The surface this minibinder covers is a mostly helical face of Baculoviral IAP repeat-containing protein 3 from Elysia, with a tryptophan, leucines and valines bordered by acidic and polar side chains. The binder lays two helices across it. Every structure here is computed, and each change in binding is a prediction that no experiment has checked.

Target, possibly a single domain: MASYESRLATFSHWPLDNIISREEVAQAGFFYTGDSDCTRCYCCGGGVRNWKREDNAWLEHARWFPCCALVQSTLSEELVDVVREMRKNNQKITTDSVNHELTRTQAKQNKDDQMDEMDTSRD

Starting binder: NPPRRVRIVAQDARGETEEYELTERQYELFRRSLTRNLLANAGVGEPYDGVVRVYGEDGELIEVYRLSEASYKFARFLIYLIKLLNAMQ

A model of the two together, with the target as the first chain:
């Protein structure tokens, strides 16, 4: 399960494609167990289930399993420490929270306020 | 000398764009983590759904990342964490 392709293949009947994409969950190191929405990291064995629409897979991985070698090598200790501090402060952290904090035009909403120079589409 | 900065312009598959300013050190964190994720999850034939462009202080284009939807979401997560790290110091 160390290869992305092998992990992605476990999601052939993933029940939550309209909630959180199999690509995002697999990219964060998880494979699907085949049971309900239960996933596990190939590196640390940590399990995550009850995925919600606003979840961020890497955030959940780092939030619950900060000592995972994959998490540590990918984010580094500095950014894992940020996730630890967020948990200590009981901050609600979701994909929606991340989008809102970064921009007011977040992914869930197409805003008329976008400027023309930000409307350059490619590939 | 003030710290050098980079400007990041992120554009998703729908054409929505966002701009961020990072110091050179903040960009090092971003680049290192993003690159590790891309190498760990390299897939031949995956669609690119987003683009992140990096500009120097004089406006020159330094780097371009063509990202899948999942990798684009990860890139935005990194910027969020980097901004929080800065606020916590």
């Amino acid at each position: 399960m160390a290869s992305y392709e092998s992990r992605l293949a476990t999601f052939s009947h993933w029940p939550l494609d309209n909630i959180i994409s199999r690509e995002e969950v697999a990219q964060a190191g998880f494979f699907y167990t085949g049971d309900s929405d239960c996933t596990r990291c190939y590196c640390c064995g940590g399990g995550v289930r009850n995925w919600k629409r606003e979840d961020n897979a890497w955030l959940e991985h780092a939030r619950w399993f900060p000592c995972c070698a994959l998490v540590q090598s990918t984010l580094s200790e500095e950014l894992v420490d940020v996730v630890r501090e967020m948990r200590k402060n009981n901050q609600k952290i979701t994909t929606d929270s991340v989008n809102h904090e970064l921009t007011r035009t977040q992914a869930k909403q197409n805003k008329d306020d976008q400027m023309d120079e930000m409307d350059t589409s490619r590939d | 000398n003030p710290p050098r900065r980079v400007r990041i312009v992120a554009q998703d598959a729908r054409g929505e764009t966002e701009e961020y300013e990072l110091t050179e050190r903040q960009y090092e964190l971003f680049r290192r983590s993003l690159t590790r994720n891309l190498l760990a999850n390299a897939g031949v034939g995956e669609p690119y759904d987003g683009v992140v462009r990096v500009y120097g202080e004089d406006g020159e284009l330094i780097e371009v990342y063509r990202l899948s939807e999942a990798s684009y979401k990860f890139a935005r997560f990194l910027i969020y964490l980097i901004k929080l790290l800065n606020a916590m110091q």

Each round mutates the baseline, the best binder so far.

Problem: What does Gln11Arg + Asn41Arg do to the starting binder?

Solution: Predicted affinity is about the same. Strand position 11 has no steady target contact either way. On the first helix, Arg41 still touches target Tyr4 and Gln27 but loses the asparagine's hydrogen bonds to Arg7 and the Gln27 backbone. The binder shifts and its Val44 meets target Tyr4, perhaps compensating. Neither mutation is kept.

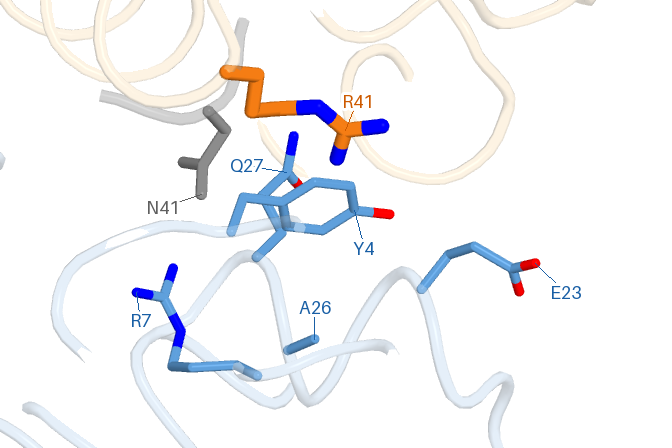
Asn41Arg near target Tyr4, Arg7 and Gln27, with the old side chain gray, the new one orange and target residues blue. Here and below, any dashes link polar atoms that lie close in one sampled model; the text goes by what most predictions agree on, which may be fewer bonds.

Problem: How does Leu39Lys + Phe77Leu fare?

Solution: It outperforms the baseline in silico, and both mutations carry forward. Position 39, on the first helix, has no steady contact before or after. On the second helix, Leu77 keeps the phenylalanine's contacts with target Asn56, Trp58 and Leu59 but gives up Leu75. The smaller hydrophobic side chain may let the binder settle differently, though neither mutation is tested alone.

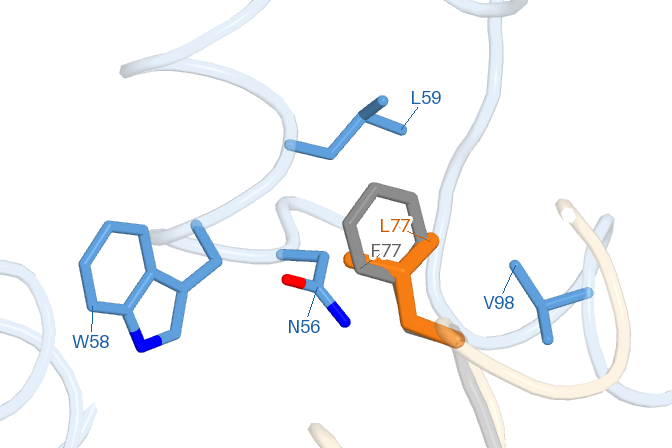
Phe77Leu beside target Asn56, Trp58 and Leu59, with the old binder laid onto the new pose.

Problem: What happens with Leu85Lys?

Solution: The variant is predicted to bind worse and is dropped. Leu85, late in the second helix, rests against target Val82. Lysine touches Val82 and Glu78 but forms no salt bridge, while binder Met88 loses Val82. An unpaired charge is probably a poor trade for hydrophobic contact.

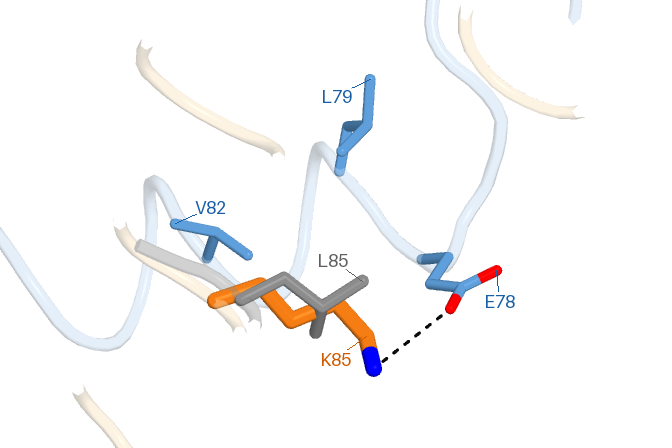
Leu85Lys near target Glu78, Leu79 and Val82.

Problem: Does Arg5Gln + Glu21Leu make a difference?

Solution: Predicted affinity barely moves, so the baseline stands. Both positions lie on strands, and neither old nor new side chains touch the target steadily.

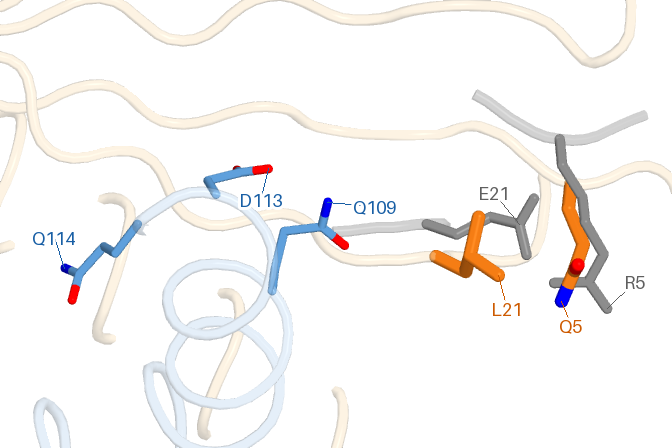
Arg5Gln + Glu21Leu, with target Gln109, Asp113 and Gln114.

Problem: What about Asn37Met?

Solution: Predicted affinity is higher, and Met37 joins the baseline. On the first helix, Asn37 donates or accepts a hydrogen bond with target Trp58. Methionine instead nestles against Gln27, Trp58 and Thr74, and binder Leu29 gains contact with target Leu79. A long, flexible, nonpolar side chain seems to fill this spot better than a short amide.

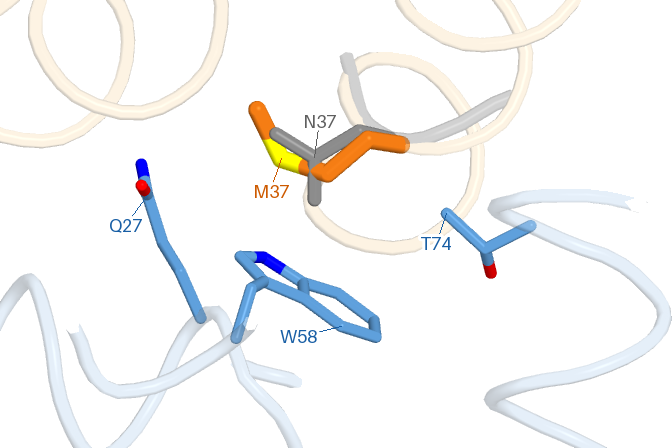
Asn37Met among target Gln27, Trp58 and Thr74.

Problem: How does the neighboring Arg36Gln compare?

Solution: It performs about equally in silico and is not kept. The arginine's hydrogen bond to the target Ser73 backbone gives way to a glutamine contact with Thr74, so that bond appears replaceable.

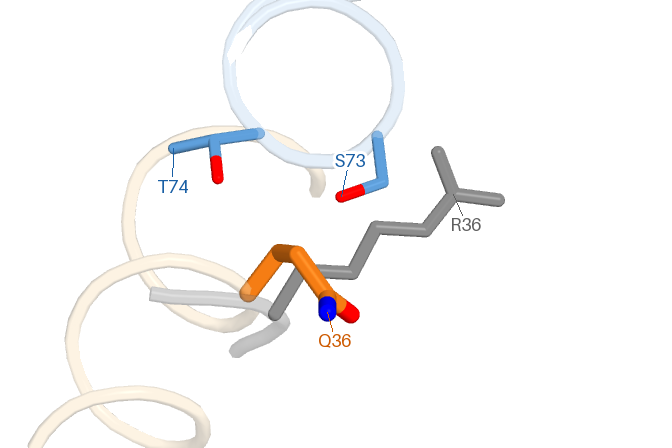
Arg36Gln beside target Ser73 and Thr74.

Problem: What comes of Ala70Val + Lys83Leu?

Solution: The pair underperforms in silico and is set aside. Ala70, on the second helix, sits against target Glu23 and Glu24. Valine also reaches Gln27, which binder Met37 stops touching. Leu83 only grazes target Leu102 and Thr105, where lysine had no steady contact. Crowding at 70 is plausible, but this round cannot separate the mutations.

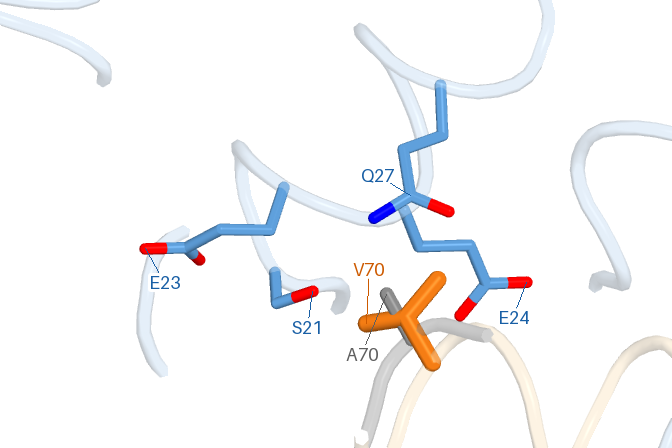
Ala70Val near target Glu23, Glu24 and Gln27.

Problem: And Ala70Val + Leu85Lys?

Solution: Predicted affinity is far lower, and both are discarded. Val70 again reaches target Gln27, which loses its contact with binder Met37 and its hydrogen bond with binder Ser71 as the binder moves. Lys85 adds target Glu78 to its Val82 contact, still without a salt bridge. Either mutation could contribute.

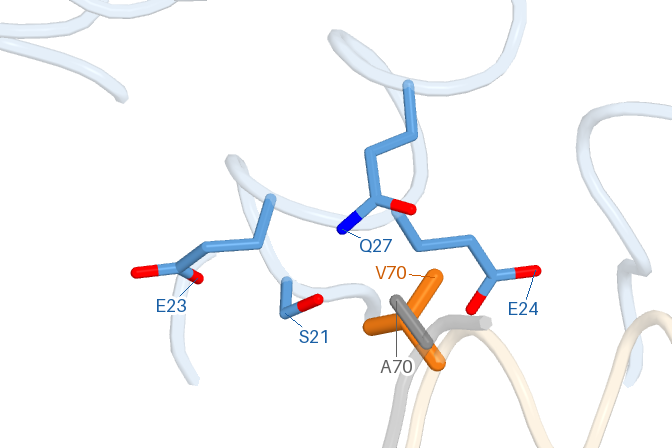
Ala70Val with target Ser21, Glu23, Glu24 and Gln27.

Problem: What is the effect of Leu81Val + Leu85Arg?

Solution: This binder is predicted to bind much worse, so the baseline stays. On the second helix, Leu81 spans target Leu79, Val82 and Val83, while the shorter valine misses Val83. Arg85 still touches Val82 but finds no acidic partner. Together they probably weaken the cover over this hydrophobic patch.

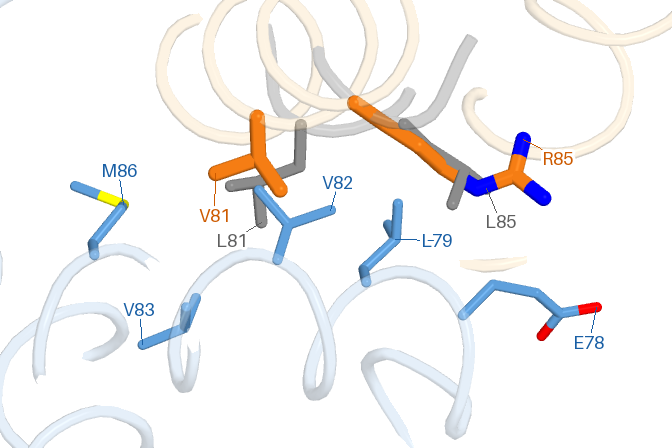
Leu81Val + Leu85Arg facing target Glu78, Leu79, Val82 and Val83.

Problem: Where does Leu77Asp + Leu84Val lead?

Solution: It underperforms the baseline in silico and is dropped. Asp77 hydrogen-bonds to target Asn56 but abandons Trp58 and Leu59. Further along the helix, Val84 keeps target Val82 and swaps Met86 for Ile93. A carboxylate beside nonpolar residues is a likely cost, although Val84 may share the blame.

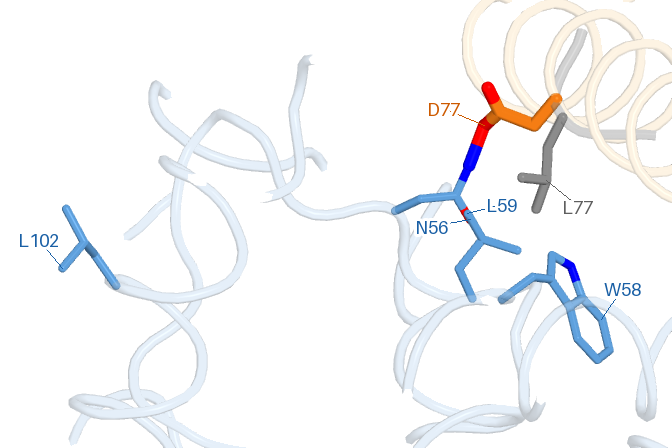
Leu77Asp near target Asn56, Trp58 and Leu59.

Problem: What does Tyr80Ile + Lys83Leu bring?

Solution: The pair is predicted to bind better and enters the baseline. Tyr80 touches target Met86, yet neither replacement on this helix has a steady target contact. The binder repositions, bringing its Glu46 against target Glu23, a like charge. These contacts do not explain the gain.

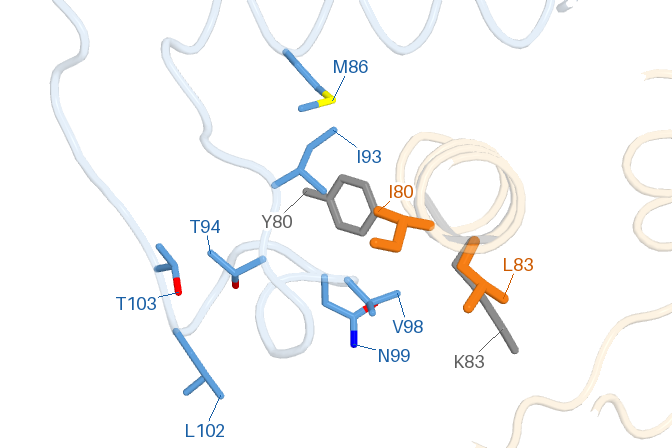
Tyr80Ile + Lys83Leu, with target Met86, Val98 and Leu102.

Problem: How does Gly50His + Ala70Val turn out?

Solution: It underperforms by a wide margin in silico and is rejected. Strand position 50 has no steady contact either way. Val70 once more extends to target Gln27, the binder shifts, and its Leu77 loses target Trp58. Valine is the recurring suspect, though replacing a glycine could also strain the fold.

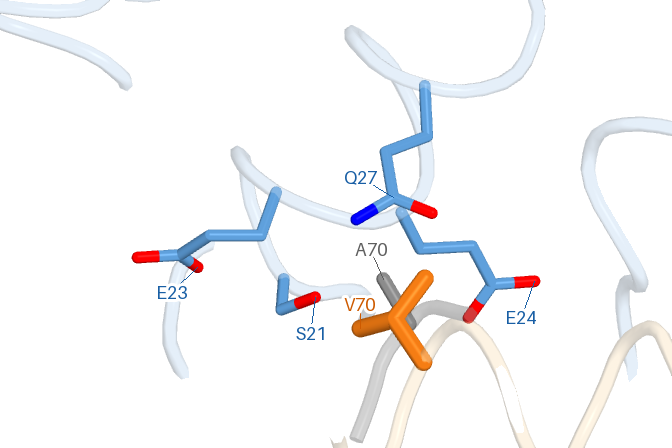
Ala70Val beside target Glu23, Glu24 and Gln27.

Problem: What follows from Lys73Gln + Leu84Trp?

Solution: Predicted affinity is lower, and the baseline holds. Lys73, on the second helix, makes a salt bridge with target Glu24, touches Asn56 and hydrogen-bonds to the Asp55 backbone. Glutamine loses all of that and merely brushes Thr95. Trp84 keeps target Val82 and Met86 and adds Gln91. The lost lysine contacts look costly, but tryptophan's bulk may matter too.

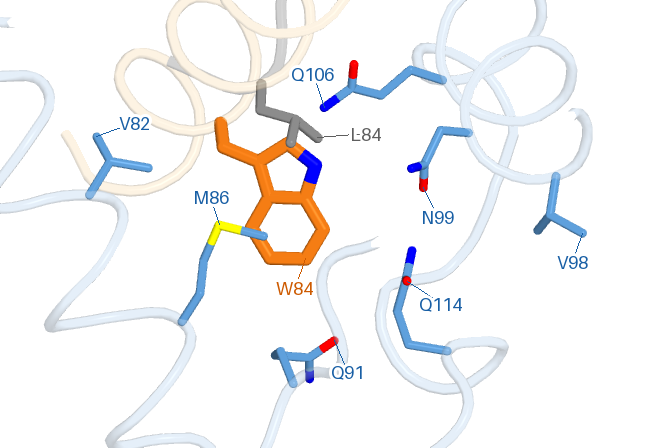
Leu84Trp near target Val82, Met86 and Gln91.

Problem: What about Leu61Glu + Leu85Lys?

Solution: The pair is about level with the baseline in silico and is not adopted. Loop position 61 has no steady target contact before or after. Lys85 touches target Val82 and now forms a salt bridge with Glu78.

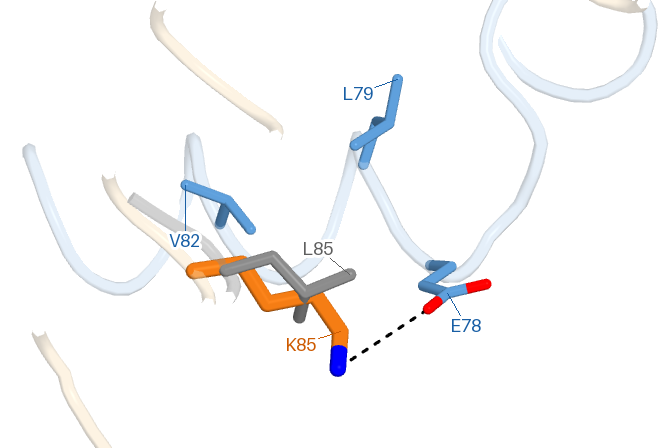
Leu85Lys with target Glu78, Leu79 and Val82.

Problem: How does Leu85Lys alone fare on this baseline?

Solution: Predicted affinity is essentially unchanged, and Leu85 stays. The salt bridge to target Glu78 appears again, so it does not need Glu61. Pairing the charge may be why a mutation that hurt an earlier baseline is tolerated here.

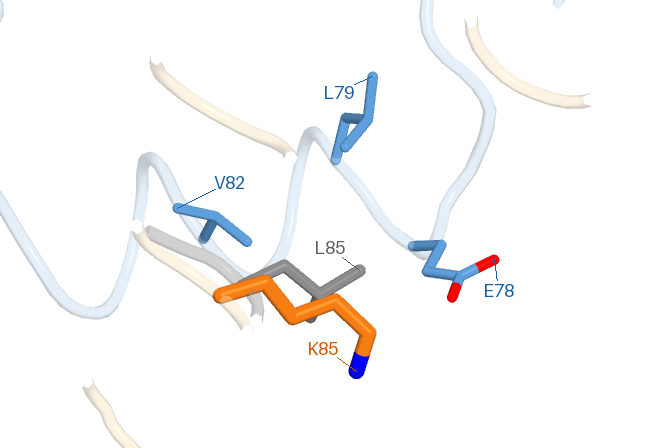
Leu85Lys beside target Glu78 and Val82.

Problem: Does Val44Ile + Ile82Val change anything?

Solution: It is predicted to bind about as well and is not kept. Loop residue 44 loses its contact with target Tyr4, while helical position 82 touches target Leu79 with either side chain. Both conservative swaps seem tolerated.

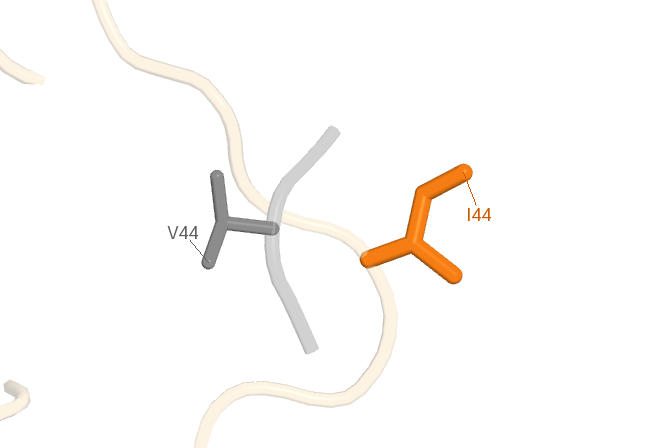
Val44Ile, with the old binder laid onto the new pose and no target residue close enough to draw.

Problem: What does Ala70Val do by itself?

Solution: Predicted affinity is far lower, so Ala70 stays. Valine adds target Gln27 to its contacts with Glu23 and Glu24, but the binder shifts and its Lys73 loses the hydrogen bond to the target Asp55 backbone. The branched side chain probably needs more room than exists here, which fits every variant carrying it.

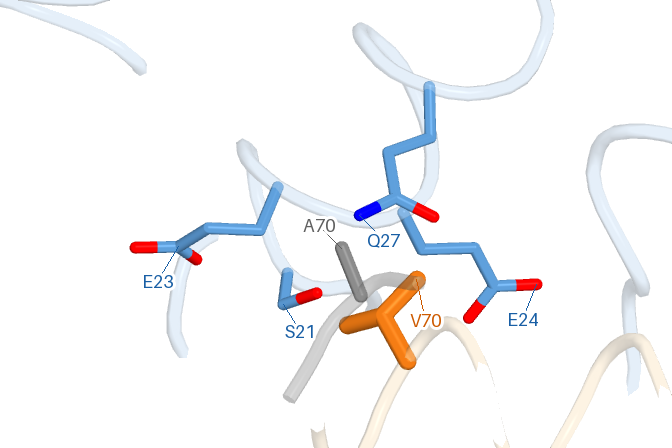
Ala70Val against target Glu23, Glu24 and Gln27.

The best design carries Asn37Met + Leu39Lys + Phe77Leu + Tyr80Ile + Lys83Leu. It is predicted to bind far better than the start, with a confidently modelled interface.

Final binder: NPPRRVRIVAQDARGETEEYELTERQYELFRRSLTRMLKANAGVGEPYDGVVRVYGEDGELIEVYRLSEASYKFARLLIILILLLNAMQ

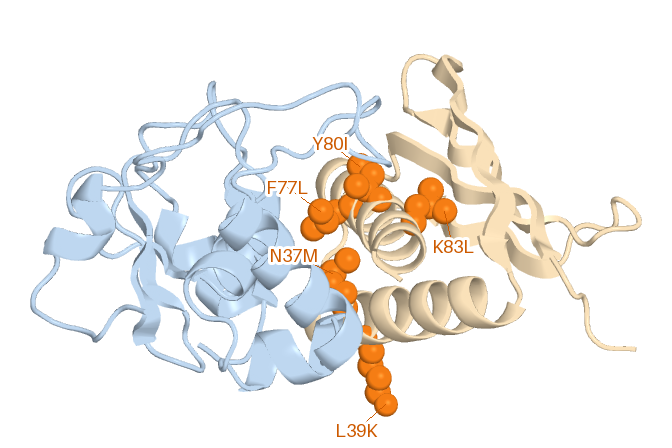
The final complex, with the target pale blue, the binder pale orange and side chains that differ from the start as orange spheres.

The predictions favor nonpolar side chains around target Trp58: methionine at binder position 37 and leucine at 77, alongside the untested Phe74. They also favor keeping binder leucines 81, 84 and 85 over the patch around target Val82. Ile80 and Leu83 belong to the favored design without a clear contact role.

At the polar rim, the models favor tiny Ala70 and a Lys73 paired with target Glu24. Binder Arg36 and Asn41 supply hydrogen bonds but appear replaceable. The clearest thing to avoid is valine at 70. Unpaired charge at 85 also looks unfavorable, as, on evidence from paired mutations only, do aspartate at 77, a shorter side chain at 81 and losing the charge at 73.